Side-chain changes in a minibinder modelled against HPr

The target was the bacterial phosphocarrier protein HPr: MIKTQIKIINKLGLHARASAKFVSTAARFQSHIDVTKDSQTVNGKSIMGVMMLAANKGSELTLEIDGPDEEAMNEALVQLINNYFGEGE

The starting design was a 90-residue minibinder: DYVIDRLFDLFDLIVDLRERLKKGERGLTKKIKKVIREVRRYVRRYAPGRGIPDERVDRAYNAPSPRAMIRLLERIFEKLERIFEPRFLQ

Predicted starting complex, target first:
């Protein structure tokens, strides 16, 4: 299991399109993922789940990834977040 | 893909209203009912016969509180997400 803390840095945060990119990326992997903000934990493979975190720019998330491809999944999601979900800002 | 773009717009609307309710904003019933009517229109046009009958949407519209309306809408959105998953996970 991998436990990663990461900050949301894109302007719009985890709005629907960013959440969909997160989930689409996570869905490429077999590993399970929970995403936690503050005290709220959601399934990282559910768009509505991820959106319920209401994670704006500056929010701190904990990714808990467990499975056969957990390292590859973690790397892909960290890169996606740190590249502003491809939004340019 | 207009169908998916519209779905995402509806998702963003309900999350915004949910957060405003959590912050104590009052007077949101009319805005929430407007979103529920847009969801009914969306379901009728793009997901007819997919397990979201008008009665299910009407239950959200007639719920006893804005928070209950949001909660029932969220369940409808979870179903819409599953229905359209093959289209946005490609």
């Amino acid at each position: 299991m991998i436990k990663t803390q990461i900050k949301i840095i894109n302007k719009l945060g985890l709005h629907a399109r960013a959440s969909a990119k997160f989930v689409s990326t996570a869905a490429r992997f077999q590993s399970h993922i929970d995403v936690t903000k503050d005290s709220q934990t959601v399934n990282g493979k559910s768009i509505m789940g991820v959106m319920m975190l209401a994670a704006n720019k500056g929010s701190e998330l904990t990714l808990e990834i467990d499975g056969p491809d957990e390292e590859a999944m973690n790397e892909a999601l960290v890169q996606l977040i740190n590249n502003y979900f491809g939004e340019g800002e | 893909d207009y169908v998916i773009d519209r779905l995402f717009d509806l998702f963003d609307l309900i999350v915004d209203l949910r957060e405003r309710l959590k912050k104590g904003e009052r007077g949101l019933t009319k805005k929430i009912k407007k979103v529920i009517r847009e969801v009914r229109r969306y379901v009728r046009r793009y997901a007819p016969g997919r397990g979201i009958p008008d009665e299910r949407v009407d239950r959200a519209y007639n719920a006893p509180s804005p928070r209950a309306m949001i909660r029932l809408l969220e369940r409808i959105f979870e179903k819409l997400e599953r229905i359209f998953e093959p289209r946005f996970l490609q």

All structures were computed rather than measured, so every effect on binding should be read as a prediction.

The first mutant, F8I/E81V, underperformed the starting design in silico by a wide margin. In the starting design, F8 on binder helix 1 lay against target A16, A20 and I47. Binder E81, on helix 4, touched target S46 and I47 and hydrogen-bonded to the backbone of I47 and M48. The mutant could not be placed reliably on HPr. Isoleucine lacks the broad aromatic face and a valine side chain cannot form hydrogen bonds, so either change could have been responsible.

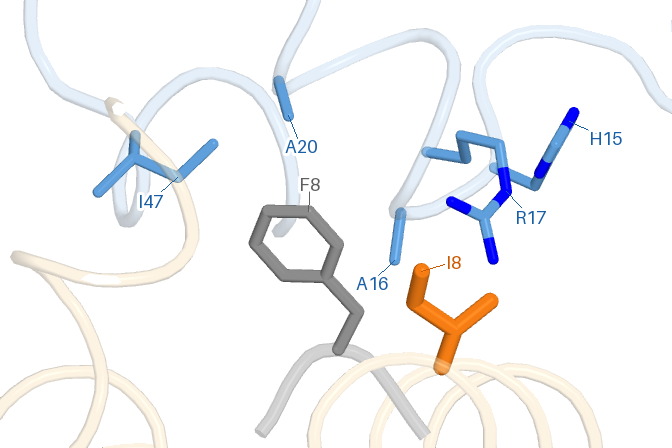
Binder change F8I beside target A16, A20 and I47, with the old side chain in gray, the new one in orange and target residues in blue. Throughout, dashed lines are the polar contacts of just the one model drawn; the text follows the consensus of the predictions, so the two can differ.

E19D, on helix 1, was predicted to destabilize the complex. The glutamate had rested against target A54, whereas aspartate, one methylene shorter, only grazed it. A hydrogen bond from the backbone of binder F88 to target S24 also disappeared. The position appeared to need the longer reach of glutamate.

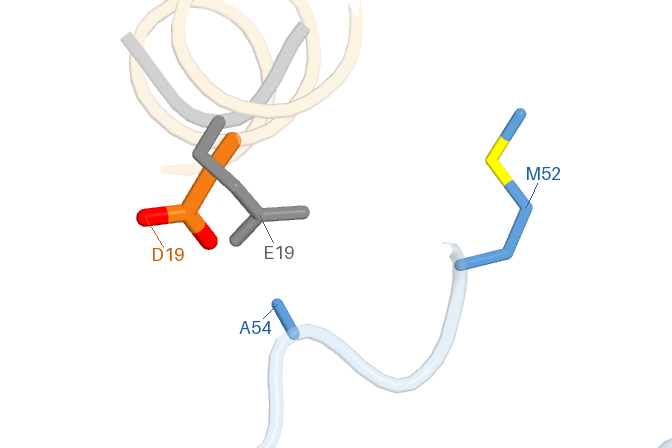
Binder change E19D beside target M52 and A54.

D12S/E81D was far inferior to the starting design by the score. Binder D12, on helix 1, had contacted target A16 and hydrogen-bonded to its backbone, much as binder E81 did at target I47. With both side chains shortened, no dependable binding geometry emerged. They may have fallen short of their backbone partners, although the two effects could not be separated.

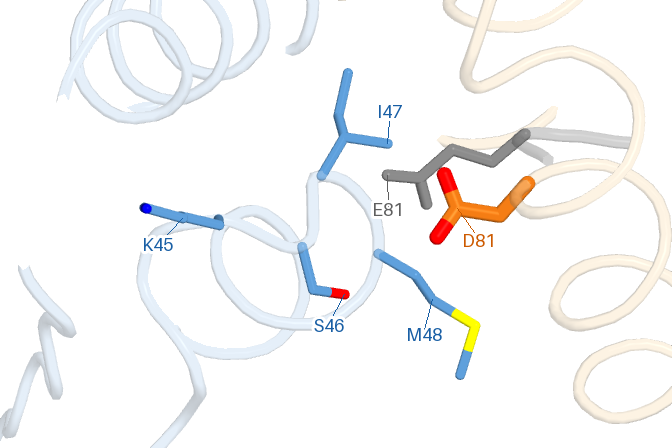
Binder change E81D beside target S46, I47 and M48.

F11V/F77L was predicted to destabilize the complex strongly. F11 on binder helix 1 had covered target I47, M48 and M51, but valine reached only the methionines. On helix 4, F77 had pressed against target M48, which leucine scarcely met. Binder E78 gained contact with M48, while binder F88 lost its hydrogen bond to target S24 and binder L89 left target V23. Shrinking both aromatic residues probably left this hydrophobic patch poorly covered.

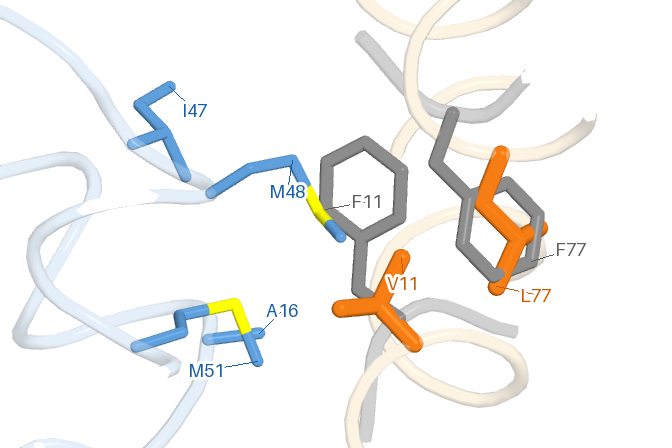
Binder changes F11V/F77L beside target I47, M48 and M51.

D12T/E81V also underperformed heavily in silico, leaving the starting design as the best design so far. Its placement on the target was too uncertain to assign contacts. The changes removed the carboxylates that had bonded to the target backbone at A16, I47 and M48. Backbone NH groups are natural partners for such acceptors, and short, branched residues were probably poor substitutes.

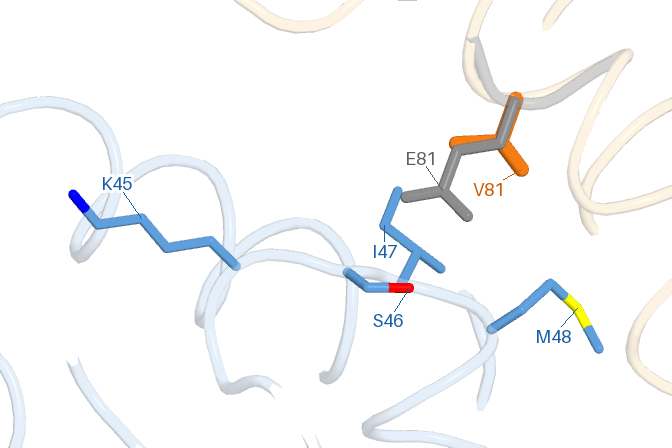
Binder change E81V, with the mutant laid onto the earlier design's pose, beside target S46, I47 and M48.

F11M/F88L outperformed the starting design in silico by a wide margin and became the best design so far. Binder M11 kept contact with target M48 and M51 but gave up I47. On helix 4, L88 still met target I47, and the backbone hydrogen bond to target S24 passed from binder position 88 to L89. Binder E78 also came against target M48. Flexible methionine may have fitted the target's methionines better than a rigid ring, and leucine may have let the end of helix 4 settle, but this mutant alone could not divide the credit.

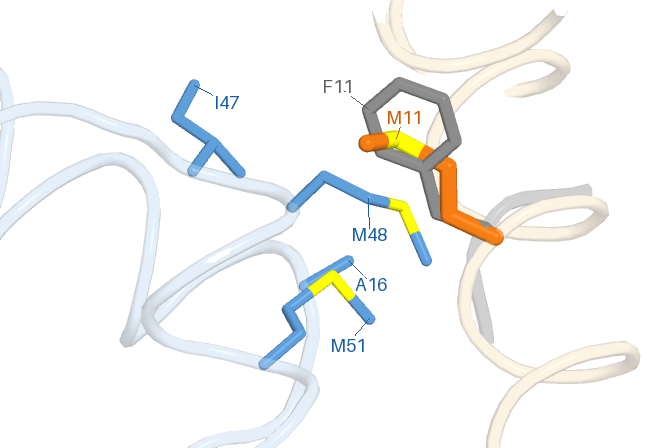
Binder change F11M beside target I47, M48 and M51.

D5S/I14R, both on helix 1, was inferior to the new best design by the score. The salt bridge between binder D5 and target R17 became a hydrogen bond from serine, and binder R14 lay against target M48, which isoleucine had only brushed. Binder M11 and F77 lost M48, and binder R18 lost its hydrogen bond to the backbone of target M52. New contacts elsewhere did not compensate. The missing charge pair and crowding around M48 were both plausible causes.

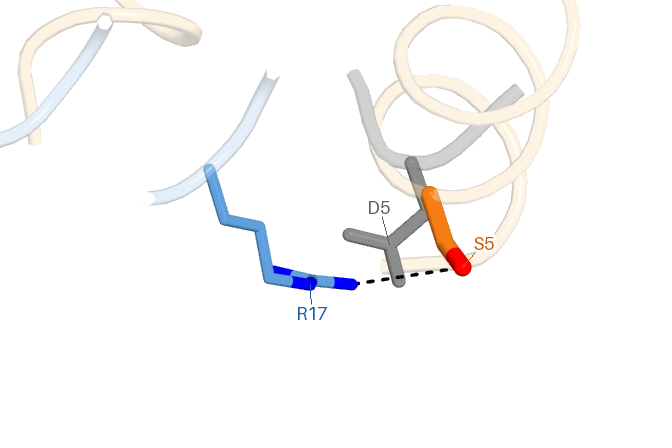
Binder change D5S beside target R17.

Y46N/S65T left the score essentially unchanged and was not kept. Binder position 46 lay on helix 2 and position 65 in a loop, and neither engaged the target consistently before or after the change, which probably explained the tolerance.

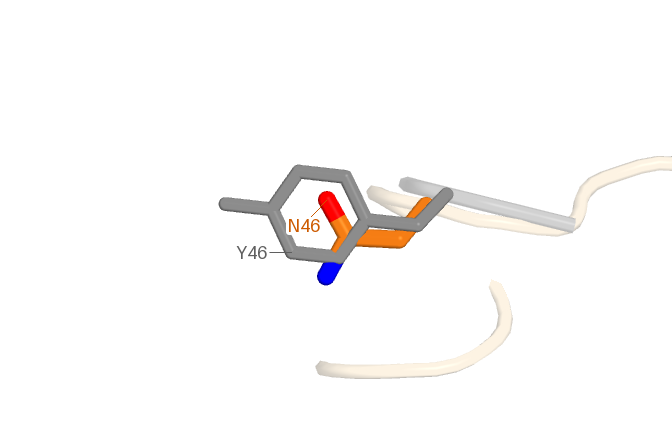
Binder change Y46N, with no target residue close enough to be drawn.

M11I was predicted to destabilize the complex severely. Methionine had spanned target M48 and M51, whereas isoleucine met only M51, and nearby binder V15 lost its own contact with M51. The two side chains are similar in size and both hydrophobic, so the result pointed to shape: a long, unbranched chain seemed to fit where one branched near the backbone did not.

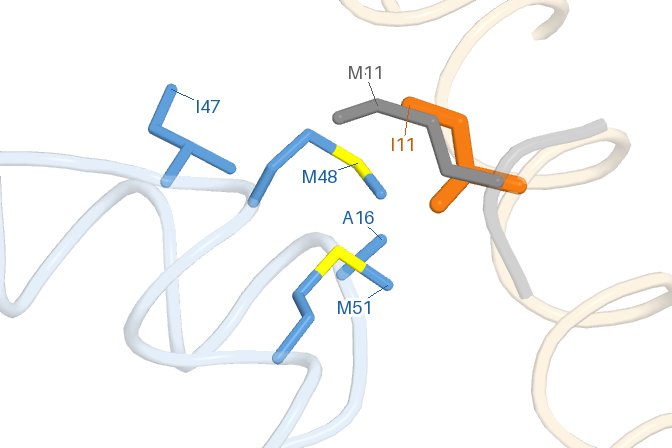
Binder change M11I beside target I47, M48 and M51.

R18F, on helix 1, performed on a par with the best design so far in silico and was not adopted. Arginine had hydrogen-bonded to the backbone of target M52, and phenylalanine instead leaned against that residue. The nonpolar contact may have roughly repaid the lost polar one.

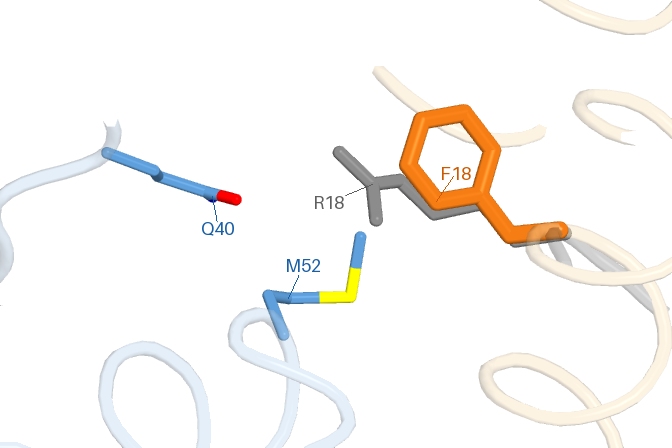
Binder change R18F beside target Q40 and M52.

E19P/E78G was greatly inferior by the score. Binder E19 had touched target A54 and binder E78 had touched target M48, and neither replacement held a lasting contact. Proline interrupts helical hydrogen bonding and glycine makes a helix more flexible, so weakening of helices 1 and 4 may have added to the cost.

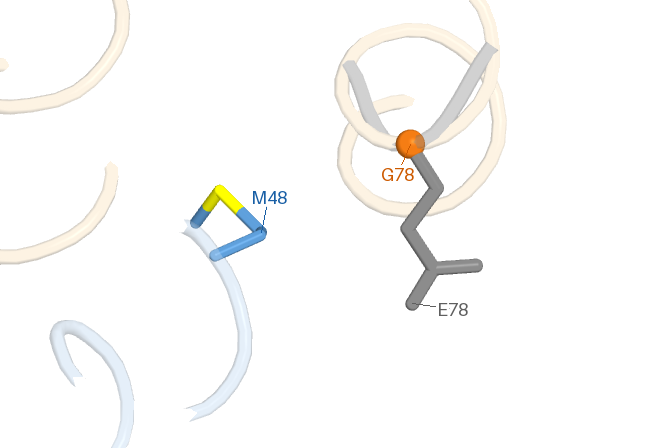
Binder change E78G beside target M48.

E74L/E81Q, both on helix 4, made no appreciable difference to predicted stability and was not carried forward. Binder L74 lay against target M52 as glutamate had. Binder Q81 still touched target I47 and bonded to the backbone of M48, although the bond to the I47 backbone was lost, as was that from binder R18 to target M52. Set against the earlier mutants containing valine or aspartate at position 81, this suggested that length and an acceptor group mattered more than charge. All of those comparisons, however, involved a second change.

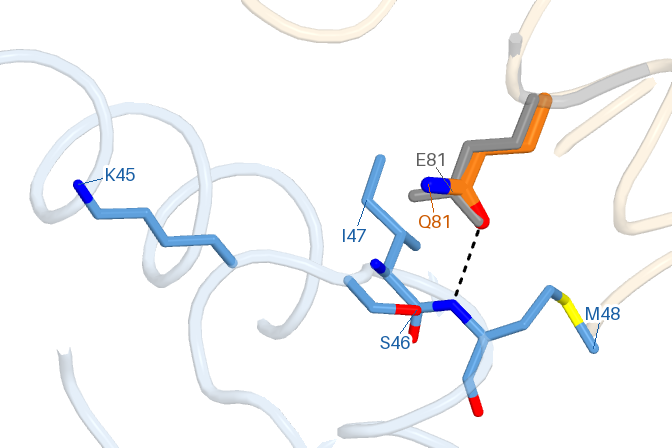
Binder change E81Q beside target S46, I47 and M48.

I14L/V15W, on helix 1, underperformed in silico. Binder position 14 stayed at the fringe of target M48. At position 15, valine had met only target M51, while tryptophan extended across M51, M52 and A54. Binder D5 and M11 also gained contacts, but binder R18 lost its hydrogen bond to target M52. The broader contact brought no benefit, perhaps because the bulky ring disturbed the seating of the helix.

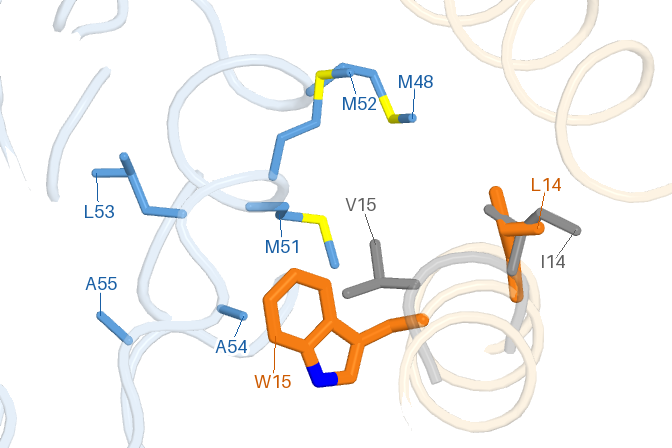
Binder changes I14L/V15W beside target M48, M51, M52 and A54.

E85R was predicted to stabilize the complex, and it joined F11M/F88L in the best design so far. The glutamate on helix 4 had made no persistent contact with HPr, whereas arginine hydrogen-bonded to the backbone of target K45. Arginine is long and can donate a hydrogen bond to a backbone carbonyl, which a carboxylate cannot. This gain apparently outweighed the loss of contact between binder E78 and target M48.

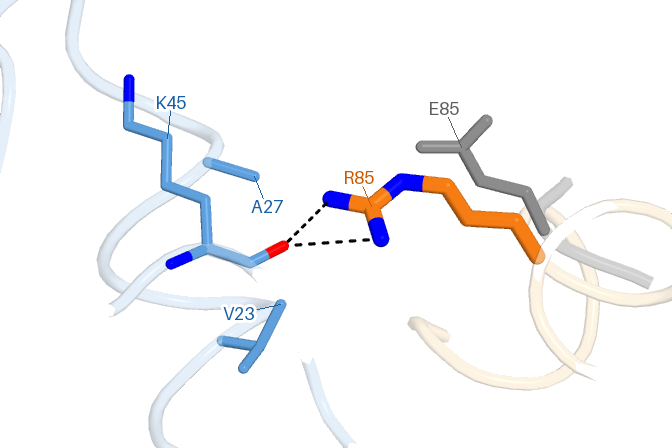
Binder change E85R beside target V23, A27 and K45.

L88F, which restored the starting residue, was inferior to the updated best design by the score. Both side chains met target I47. With phenylalanine, the backbone hydrogen bond to target S24 moved from binder L89 back to position 88, L89 exchanged target V23 for A27, and binder E78 regained target M48. This single change showed that leucine was favored at position 88, possibly because it seated neighboring L89 better.

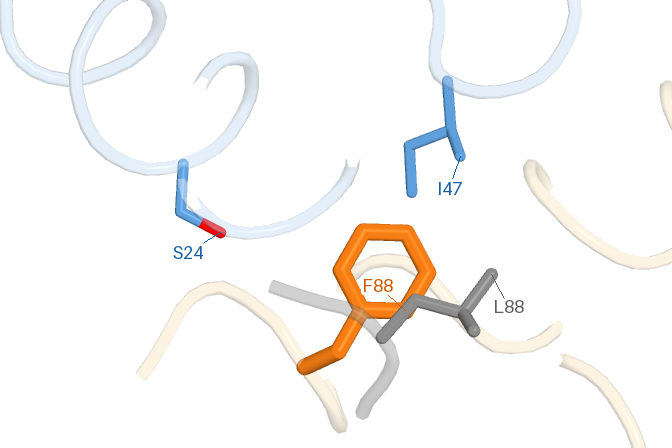
Binder change L88F beside target S24 and I47.

L13Q/E74M matched the best design so far in silico and was set aside. Binder position 13, on helix 1, had no regular target partner with either residue. Binder M74 kept the contact with target M52 and added M48, which binder E78 also reached. These additions gave no net gain, consistent with the earlier tolerance of leucine at position 74.

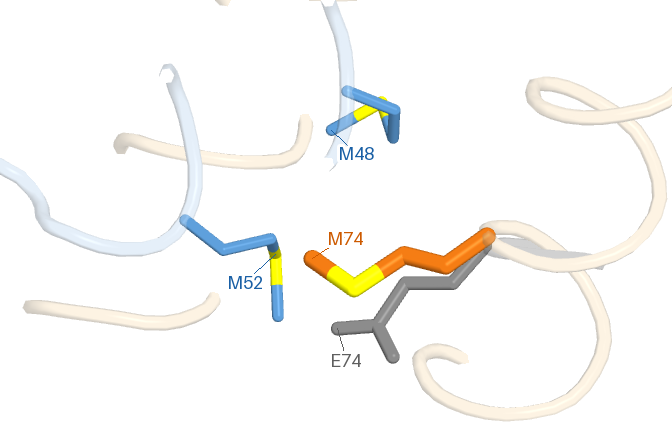
Binder change E74M beside target M48 and M52.

R18L/L88F was predicted to destabilize the complex greatly. Binder L18 touched target M52 without arginine's hydrogen bond, and binder F88 remained against target I47. Elsewhere, binder M11 lost target M48 and M51 and binder E19 lost target A54, while binder K22 and F77 picked up contacts. The penalty exceeded that of L88F alone, suggesting that R18L contributed in this combination. Because R18F had given up the same hydrogen bond without cost, the wider rearrangement was the likelier explanation.

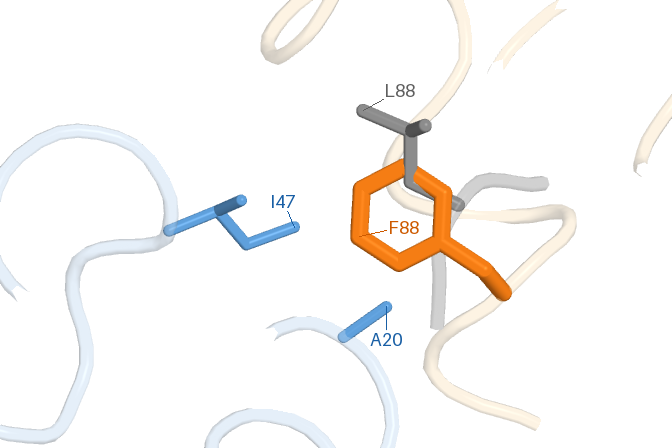
Binder change L88F beside target A20 and I47.

E38Q was neutral by the score and was not retained. Neither residue at this position on binder helix 2 made sustained contact with HPr, so removing the charge presumably had little bearing on the interface.

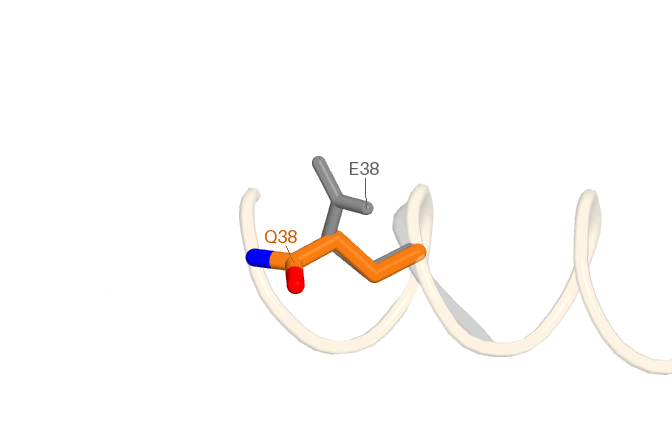
Binder change E38Q, with no target residue near enough to be shown.

E78Q, on helix 4, left predicted stability about the same and was not kept. Glutamine settled against target M48, which glutamate had only skimmed, and binder E81 gained contact with target S46. As with L13Q/E74M, extra contact around M48 did not translate into an advantage.

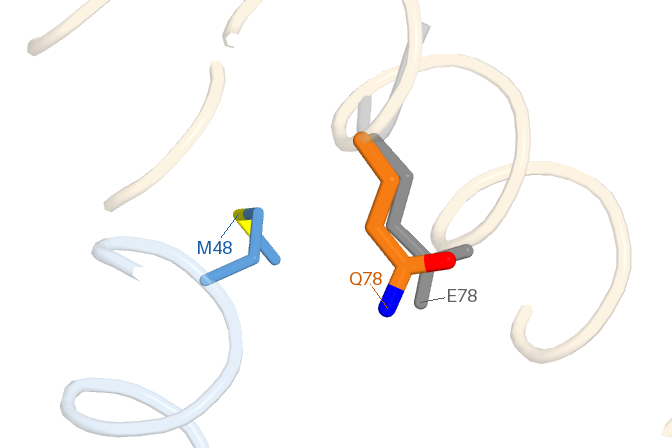
Binder change E78Q beside target M48.

The best design overall carried F11M/E85R/F88L and far outperformed the starting design in silico, with a confidently modelled interface. Its sequence was: DYVIDRLFDLMDLIVDLRERLKKGERGLTKKIKKVIREVRRYVRRYAPGRGIPDERVDRAYNAPSPRAMIRLLERIFEKLERIFRPRLLQ

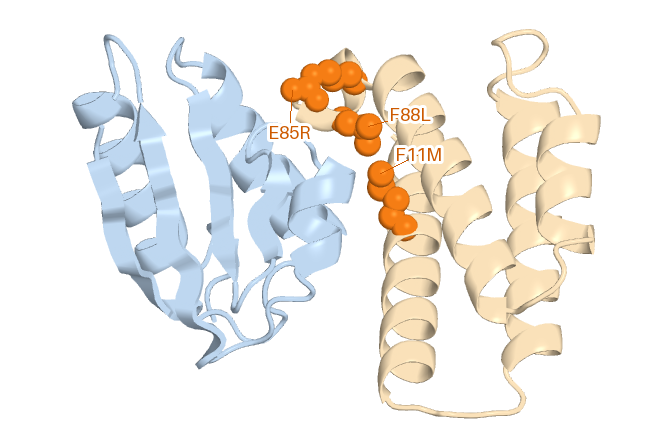
The whole final complex, with the target in pale blue, the binder in pale orange and the side chains changed by F11M/E85R/F88L as orange spheres.

Taken together, the predictions favored a binder that covered the hydrophobic target residues I47, M48, M51 and M52 with well-fitting side chains from helices 1 and 4. The clearest nonpolar preferences were for unbranched methionine over isoleucine at binder position 11 and for leucine over phenylalanine at 88. Binder F8 against target A16, R17 and A20, binder V15 against target M51, binder F77 against target M48 and binder L89 against target V23 and S24 completed this surface, although none was changed alone.

Among polar residues, the predictions favored arginine at binder position 85 to reach the backbone of target K45, and glutamate over aspartate at 19 to reach target A54. Paired changes also supported a long acceptor, glutamate or glutamine, at binder position 81 for the target backbone around M48, with aspartates at 12 and 5 for the backbone of target A16 and the charge of target R17, respectively. Binder position 18 accepted arginine or phenylalanine, and 74 accepted glutamate, leucine or methionine. The predictions disfavored mutants that shortened the polar anchors, shrank the aromatic residues at 8 or 77, placed a β-branched residue at 11 or tryptophan at 15, or introduced proline and glycine into the contacting helices.